The target is a Halobacterial output domain-containing protein from Tumebacillus.

Target sequence: MTDTNNSHLDPLLEEEPIDDIDLLLLSWAQMAAIEMIVADEEAMEAKTDLVALLMTDYDVTDITLIERTYEHYEISFRQGGEVKTVRFDTSEVESIYDL

Starting antibody Fv, numbered sequentially along each chain: VH: EVQLVESGGGLVQPGGSLRLSCAASGFIFSRFSMNWVRQAPGKGLEWVGEIGKKSSGYTTHYAESVKGRFTISRDDSKNSLYLQMNSLKTEDTAVYYCARLFRFSYGGVLPYAVIEPWGQGTTVTVSS VL: DIVMTQTPLSLSVTPGQPASISCKSSQSLESRKGNTFLNWVLQKPGQSPQRLIYEVSNRDSGVPDRFSGSGSGTDFTLKISRVEAEDVGVYYCMQLLSRLTFGQGTKLEIK

Modelled complex:
Amino acid sequence: MTDTNNSHLDPLLEEEPIDDIDLLLLSWAQMAAIEMIVADEEAMEAKTDLVALLMTDYDVTDITLIERTYEHYEISFRQGGEVKTVRFDTSEVESIYDL
Amino acid sequence: EVQLVESGGGLVQPGGSLRLSCAASGFIFSRFSMNWVRQAPGKGLEWVGEIGKKSSGYTTHYAESVKGRFTISRDDSKNSLYLQMNSLKTEDTAVYYCARLFRFSYGGVLPYAVIEPWGQGTTVTVSS
Amino acid sequence: DIVMTQTPLSLSVTPGQPASISCKSSQSLESRKGNTFLNWVLQKPGQSPQRLIYEVSNRDSGVPDRFSGSGSGTDFTLKISRVEAEDVGVYYCMQLLSRLTFGQGTKLEIK
């Protein structure tokens, strides 16, 4: 039932978060966005730490930013042998950190 | 599977010393902070201290009740966390747990933190 | 250090009845970006502590939906809609914003 490749709620689902993988992937996208603008050792280390947690605790690997537009970031990842995608609003990714 | 296994507990007299170990497996040990938490018989949980990850320079912090007597260290090549306990007192009698801490922060903002897993604990008894 | 105060410290409940545990922190557990670093941990008899709920209201994997967490700022609540025999143990709230601190614990028993 849980679907990590779409941040929109299915009309048949509860409004509550499906799992915390989306929260961690959003944080990854935020660090990736910072790195696109400036070489930032803190962002690089934070992103590496997120990857380690996602791999170990959620079996998530191969996290890749596959599209960035004015409207969204699209992230692909592998979990349990499946390739999945998730989207985040660009405003959510880029407005949380001042850098 | 992420696992933490404590060892080294035992019976020791007041003023004595003891070294606890925590063996870690199933995760990239160097990327995580580690904590010691203890529980005296019939009492609640009490934080003992922490040691930061490699990128933090292995910084340590201690509860006031143990500062100067206990030393936390780690060996990332052995996936091991240690607690050296000196000048032990009867009030140090407890089950000692190690626990993995992940904190994600950037620019002084902490958007995520989790403490998991906990080990099974090792018992230290300080009595004369 | 952030002081965590739990009430009640002991709770005796008839099976099938609800239970509610309150936790109050000495200062806000909210980050500047709105995250709230409050967890609930259960220690069953003879076991090590296990995470039950993270970030106020999110159930850990395998936690039944009869458990729910709520609250904000400094005031938090754990509810069990229908207590079962397997729910016995000591419940701790704890904060992860700074140096780890724990509530005193609430012992849940079956009446």

Every structure here is a computed model, and every outcome is a prediction rather than a measurement.

Problem 1. Heavy F104 rests against target S27, M31, A46 and L50. Heavy Y106 hydrogen-bonds to target D40 while touching target M31, I34, E42, A43 and Y97. What do heavy F104R and Y106F do together?

Solution. Predicted affinity falls sharply, and no reliable pose emerges. The pair puts a charge on a largely nonpolar patch and removes a hydrogen-bonding hydroxyl; either could be responsible. The start remains the running best.

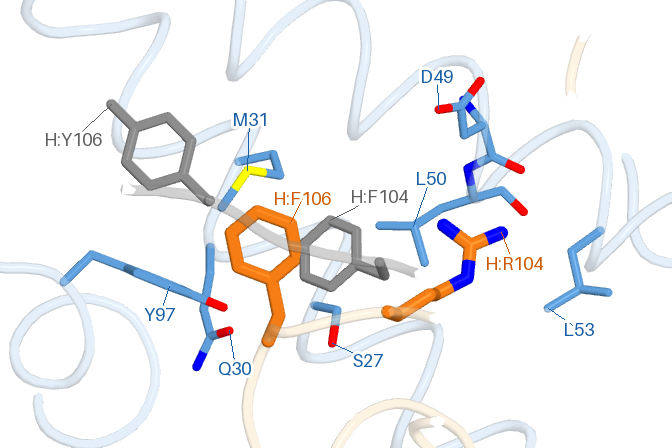
Heavy F104R and Y106F overlaid on the earlier pose near target S27, M31 and L50, with old side chains gray, new ones orange and target residues blue. Here and below, any dashes link polar atoms that lie close in one sampled model; only those that persist from model to model count as bonds in the text.

Problem 2. Heavy F102 lies against target D49, L50 and L53. How does heavy F102L fare?

Solution. The calculation strongly disfavors it and cannot place the antibody with confidence. Leucine is still hydrophobic, but probably fills this space less well than the flat ring.

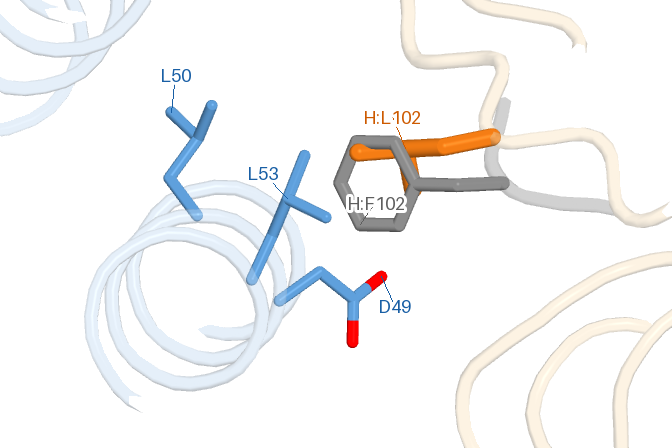
Heavy F102L beside target D49, L50 and L53.

Problem 3. Heavy Y106 spans the patch around target I34 and D40, while light K33 touches target I96 and hydrogen-bonds to its backbone. What follows from heavy Y106V with light K33W?

Solution. The pair is predicted to be very harmful, and the pose is uncertain. Valine lacks tyrosine's reach and hydroxyl, a plausible cost, though the tryptophan may also contribute.

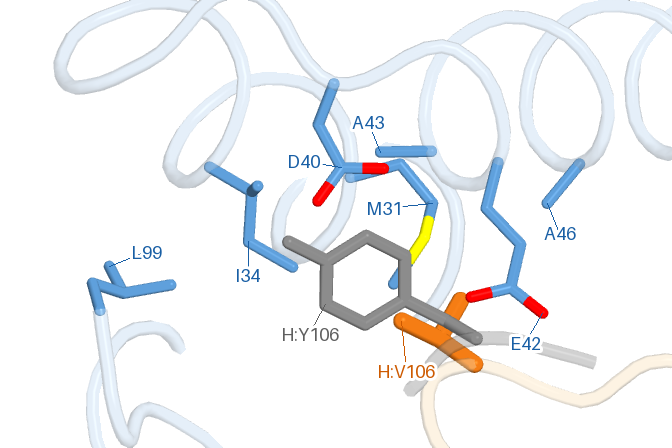
Heavy Y106V near target M31, I34, D40 and E42.

Problem 4. Heavy R31 forms salt bridges with target E45 and D49 and leans on target T48. What happens with heavy R31N?

Solution. Predicted affinity falls steeply. There is no dependable pose to inspect, but a short, neutral asparagine cannot form salt bridges, which likely matters on this acidic helix.

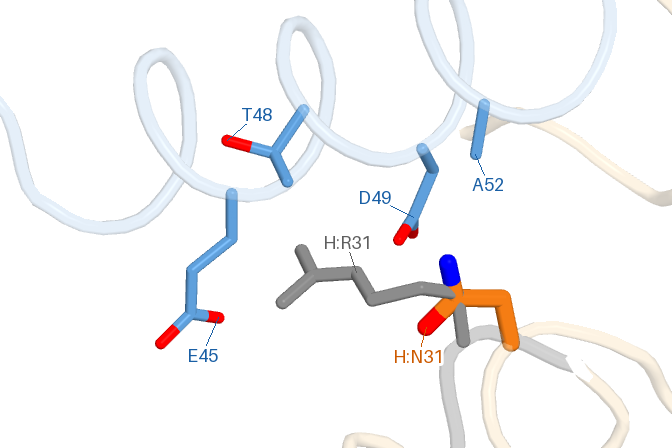
Heavy R31N facing target E45, T48 and D49.

Problem 5. What if heavy R31Y replaces that same arginine beside target E45, T48 and D49?

Solution. It is disfavored by the calculation, though less severely, and its contacts are unresolved. Tyrosine also gives up the charge, but its larger surface may partly compensate.

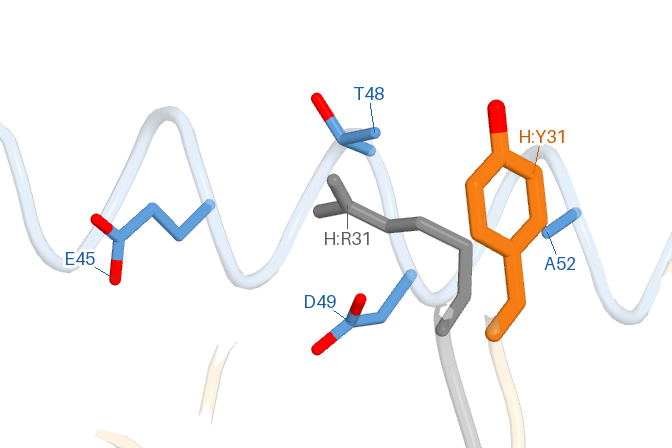
Heavy R31Y facing target E45, T48 and D49.

Problem 6. Heavy Y106 hydrogen-bonds to target D40, and the backbone of heavy G107 to target E42. How do heavy Y106H and G107W compare with the running best?

Solution. They are predicted to be very harmful, leaving no trustworthy pose. Histidine may fall short of target D40, or tryptophan may crowd the loop; this round cannot separate the two.

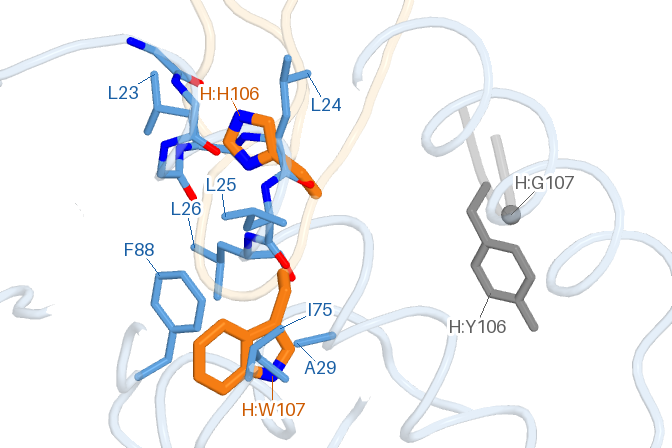
Heavy Y106H and G107W overlaid on the earlier pose, with target D20, L23 and L24 among the residues drawn.

Problem 7. In the first heavy-chain loop, I28 touches target M55 and heavy F32 touches target L53. What comes of heavy I28E with F32W?

Solution. Predicted affinity falls, and the model settles on no clear arrangement. Glutamate may be repelled by the acidic target, and the larger ring may fit poorly against target L53.

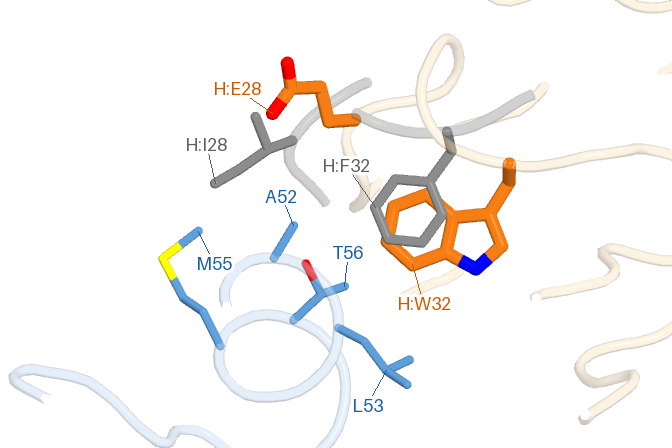
Heavy I28E and F32W near target A52, L53, M55 and T56.

Problem 8. Heavy F32 meets target L53, and heavy Y106 covers target M31, I34 and D40. What is the effect of heavy F32T with Y106L?

Solution. The pair is strongly disfavored by the calculation. New contacts cannot be assigned, but losing both rings and the tyrosine hydroxyl probably loosens the fit.

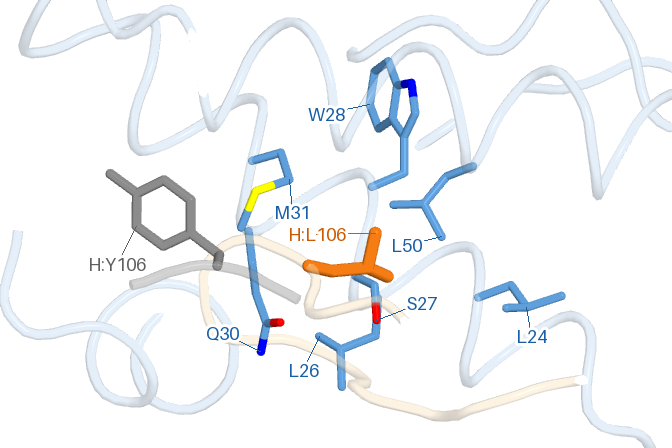
Heavy Y106L overlaid on the earlier pose, with target S27, W28, Q30 and M31.

Problem 9. Heavy R100 forms a salt bridge with target D57, and heavy G108 grazes target E42. Where do heavy R100L and G108H take the design?

Solution. Predicted affinity falls a long way, so the start is still the running best. With the pose in doubt, the lost charge pair and added bulk in the loop are both possible causes.

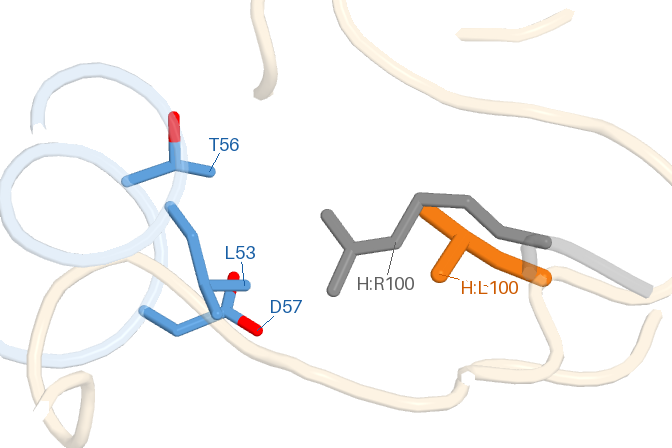
Heavy R100L overlaid on the earlier pose near target L53, T56 and D57.

Problem 10. Heavy S33 makes no lasting contact with the target, and heavy P111 only brushes target Y97. What do heavy S33Q and P111L do?

Solution. They are predicted to be helpful, and both enter the running best. Heavy Q33 still has no steady partner, while heavy L111 lightly touches target Q30, M31 and I96. Elsewhere, heavy Y106 gains target I96 and light K33 gains target L99. Replacing proline may let the third heavy-chain loop settle closer, but neither mutation is tested alone.

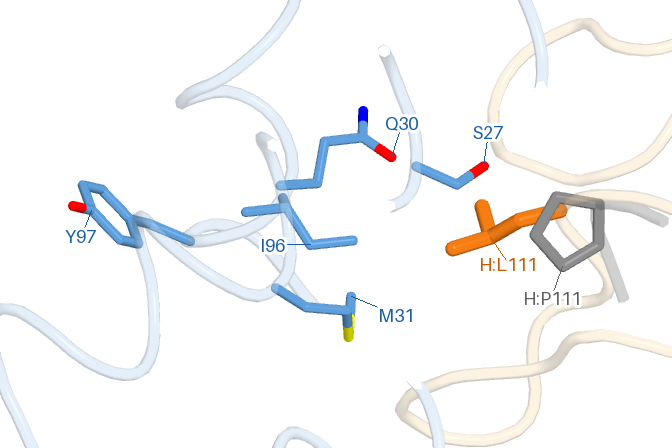
Heavy P111L near target Q30, M31, I96 and Y97.

Problem 11. In the running best, heavy I28 just reaches target A52. What does heavy I28V change?

Solution. It is predicted to be harmless, but brings no gain and is not kept. Valine skims target T56, and heavy Y106 loses a contact with target L99. Heavy position 28 seems too peripheral for one carbon to matter.

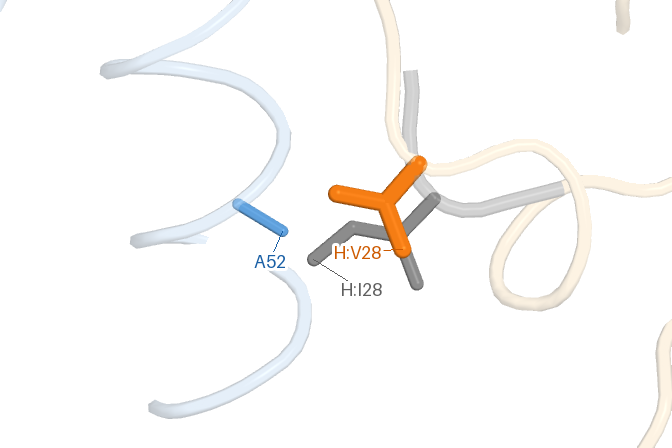
Heavy I28V beside target A52.

Problem 12. Heavy G107 bonds through its backbone to target E42. Light K33 now hydrogen-bonds to target S95 and touches target L99. How does heavy G107K with light K33L fare?

Solution. Predicted affinity rises, and both mutations are carried forward. Heavy K107 keeps the backbone bond, and it and light L33 both lie against target L99, which heavy Y106 leaves. The bonds to target S95 go, while heavy L111 gains target I96 and light Y54 gains target D19. Enclosing target L99 between leucine and lysine's hydrocarbon stem may explain the joint benefit.

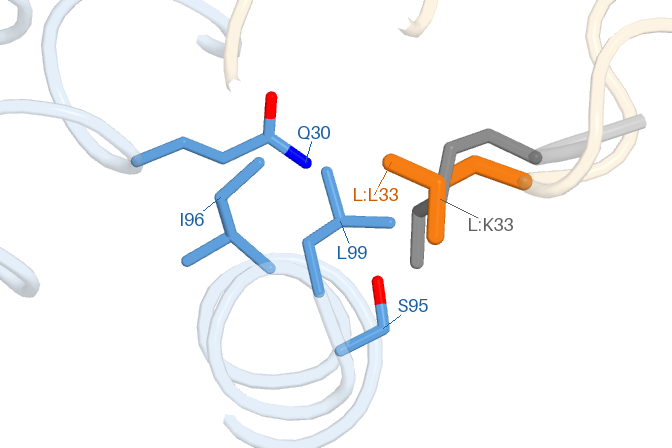
Light K33L near target S95, I96 and L99.

Problem 13. Heavy F102 covers target D49, L50 and L53, and heavy L111 sits on target I96. What happens with heavy F102T and L111Y?

Solution. Predicted affinity holds about level, and the running best stands. Threonine hardly reaches target L53, but heavy Y111 meets target S27, M31 and L50. Heavy F104 shifts from target S27, M31 and A46 to target D49 and L53, and heavy Y112 also picks up target L53. Neighboring rings apparently cover for the missing one.

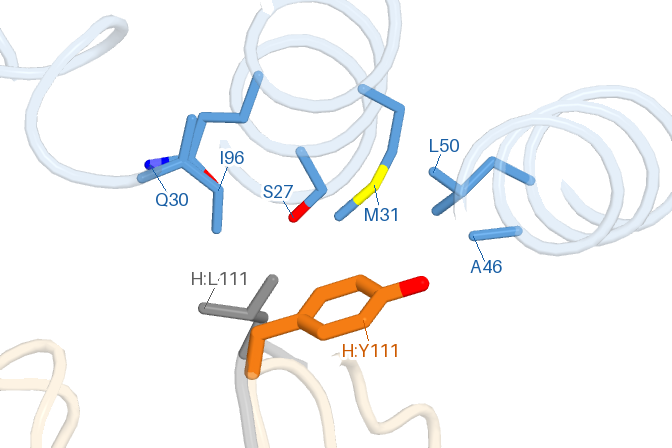
Heavy L111Y near target S27, M31, L50 and I96.

Problem 14. Light R59, in the second light-chain loop, grazes target I18. What does light R59V do?

Solution. The calculation neither favors nor disfavors it, and it is not retained. Valine makes only glancing contact with target P17, suggesting that little depends on this side chain.

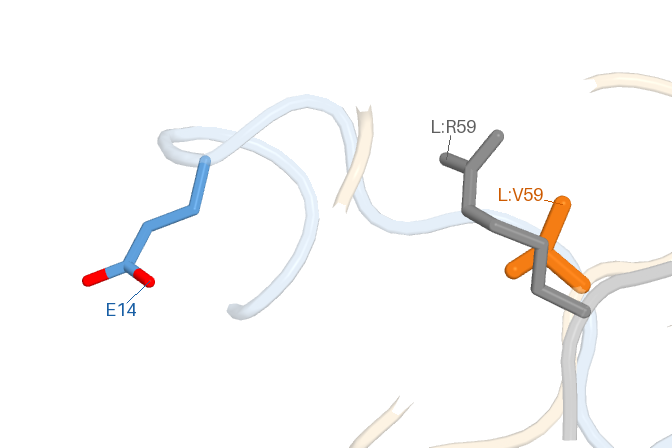
Light R59V with target E14.

Problem 15. Heavy F102 contacts target D49, L50 and L53, and light L33 contacts target L99. What follows from heavy F102Y with light L33K?

Solution. The pair is predicted to be very harmful. Tyrosine keeps the same partners; the restored lysine hydrogen-bonds to target S95, but both it and heavy K107 lose target L99. That loss may contribute, as may a hydroxyl confined near the target's leucines.

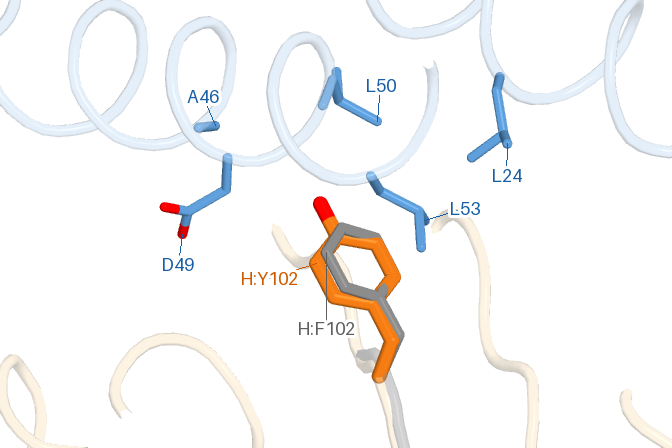
Heavy F102Y among target L24, A46, D49, L50 and L53.

Problem 16. Light R32 brushes target D98 and L99. What if light R32S accompanies heavy F102Y, at the ring facing target D49, L50 and L53?

Solution. Predicted affinity again falls sharply. Tyrosine loses target L50, serine only skims target L99, and light Y54 loses target D19. Heavy F102Y is common to both rounds, making its hydroxyl the likelier cause, though it is never isolated.

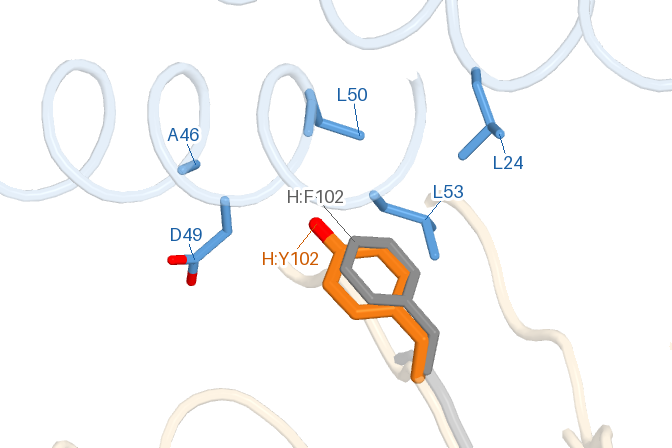
Heavy F102Y beside target D49, L50 and L53.

Problem 17. Heavy F104 rests against target S27, M31, A46 and L50. What is the effect of heavy F104P?

Solution. It is strongly favored by the calculation and joins the running best. Proline retains only a faint touch on target L50. Heavy L111 moves from target I96 to target M31, and light L33 takes up target I96. These contacts alone do not explain so large a gain; proline may hold the loop in a suitable shape while making room for its neighbors.

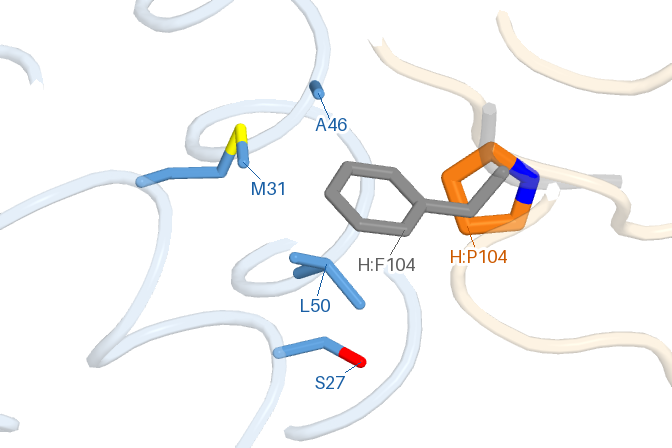
Heavy F104P near target S27, M31, A46 and L50.

Problem 18. Light S61 lightly touches target P17. How does light S61T compare?

Solution. Predicted affinity is essentially unchanged, and the mutation is not kept. Threonine hydrogen-bonds to target D20, but a bond at the rim may merely replace one to water.

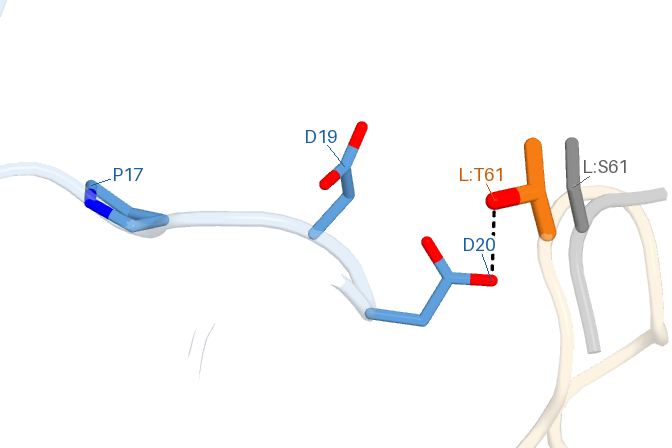
Light S61T near target P17, D19 and D20.

The best design overall carries heavy S33Q, F104P, G107K and P111L with light K33L. Its modelled interface is confident, and its predicted affinity is far above that of the start.

Final sequence: VH: EVQLVESGGGLVQPGGSLRLSCAASGFIFSRFQMNWVRQAPGKGLEWVGEIGKKSSGYTTHYAESVKGRFTISRDDSKNSLYLQMNSLKTEDTAVYYCARLFRPSYKGVLLYAVIEPWGQGTTVTVSS VL: DIVMTQTPLSLSVTPGQPASISCKSSQSLESRLGNTFLNWVLQKPGQSPQRLIYEVSNRDSGVPDRFSGSGSGTDFTLKISRVEAEDVGVYYCMQLLSRLTFGQGTKLEIK

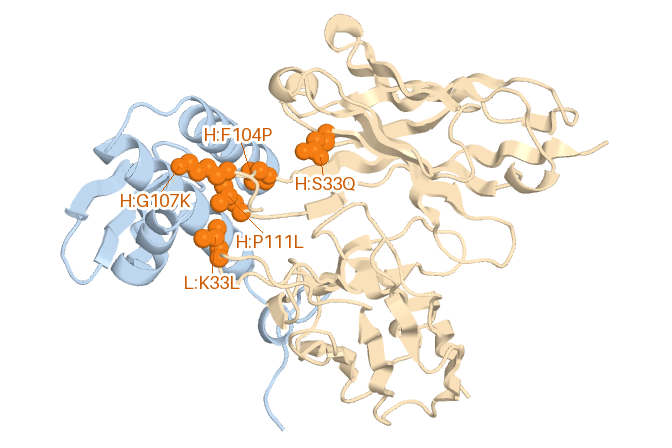
The whole final complex, with the target pale blue, the binder pale orange and side chains that differ from the start as orange spheres.

What, then, does this target want? The predictions favor positive charge along its acidic helix: heavy R31 and K53 opposite target D49, and heavy R100 opposite target D57. Alongside them, they favor nonpolar rings, with heavy F32 on target L53 and heavy F102 on target L50 and L53. Heavy Y106 supplies a broad ring over target M31 and I34 and a hydrogen bond to target D40. Every variant replacing it is strongly disfavored, although each carries a second mutation.

Within the third heavy-chain loop, the clearest single predicted gain is proline at 104. Heavy K107, heavy L111 and light L33, each favored as part of a pair, bring hydrocarbon surface to the region of target M31, I96 and L99. The rim appears more tolerant, accepting valine at heavy 28 or light 59 and threonine at light 61.

The predictions argue against removing the salt-bridging arginines, replacing heavy Y106, or shrinking heavy F102 unless neighbors cover its patch. On the less direct evidence of paired mutations, they also advise against a hydroxyl on the ring at heavy 102 and an arginine at heavy 104.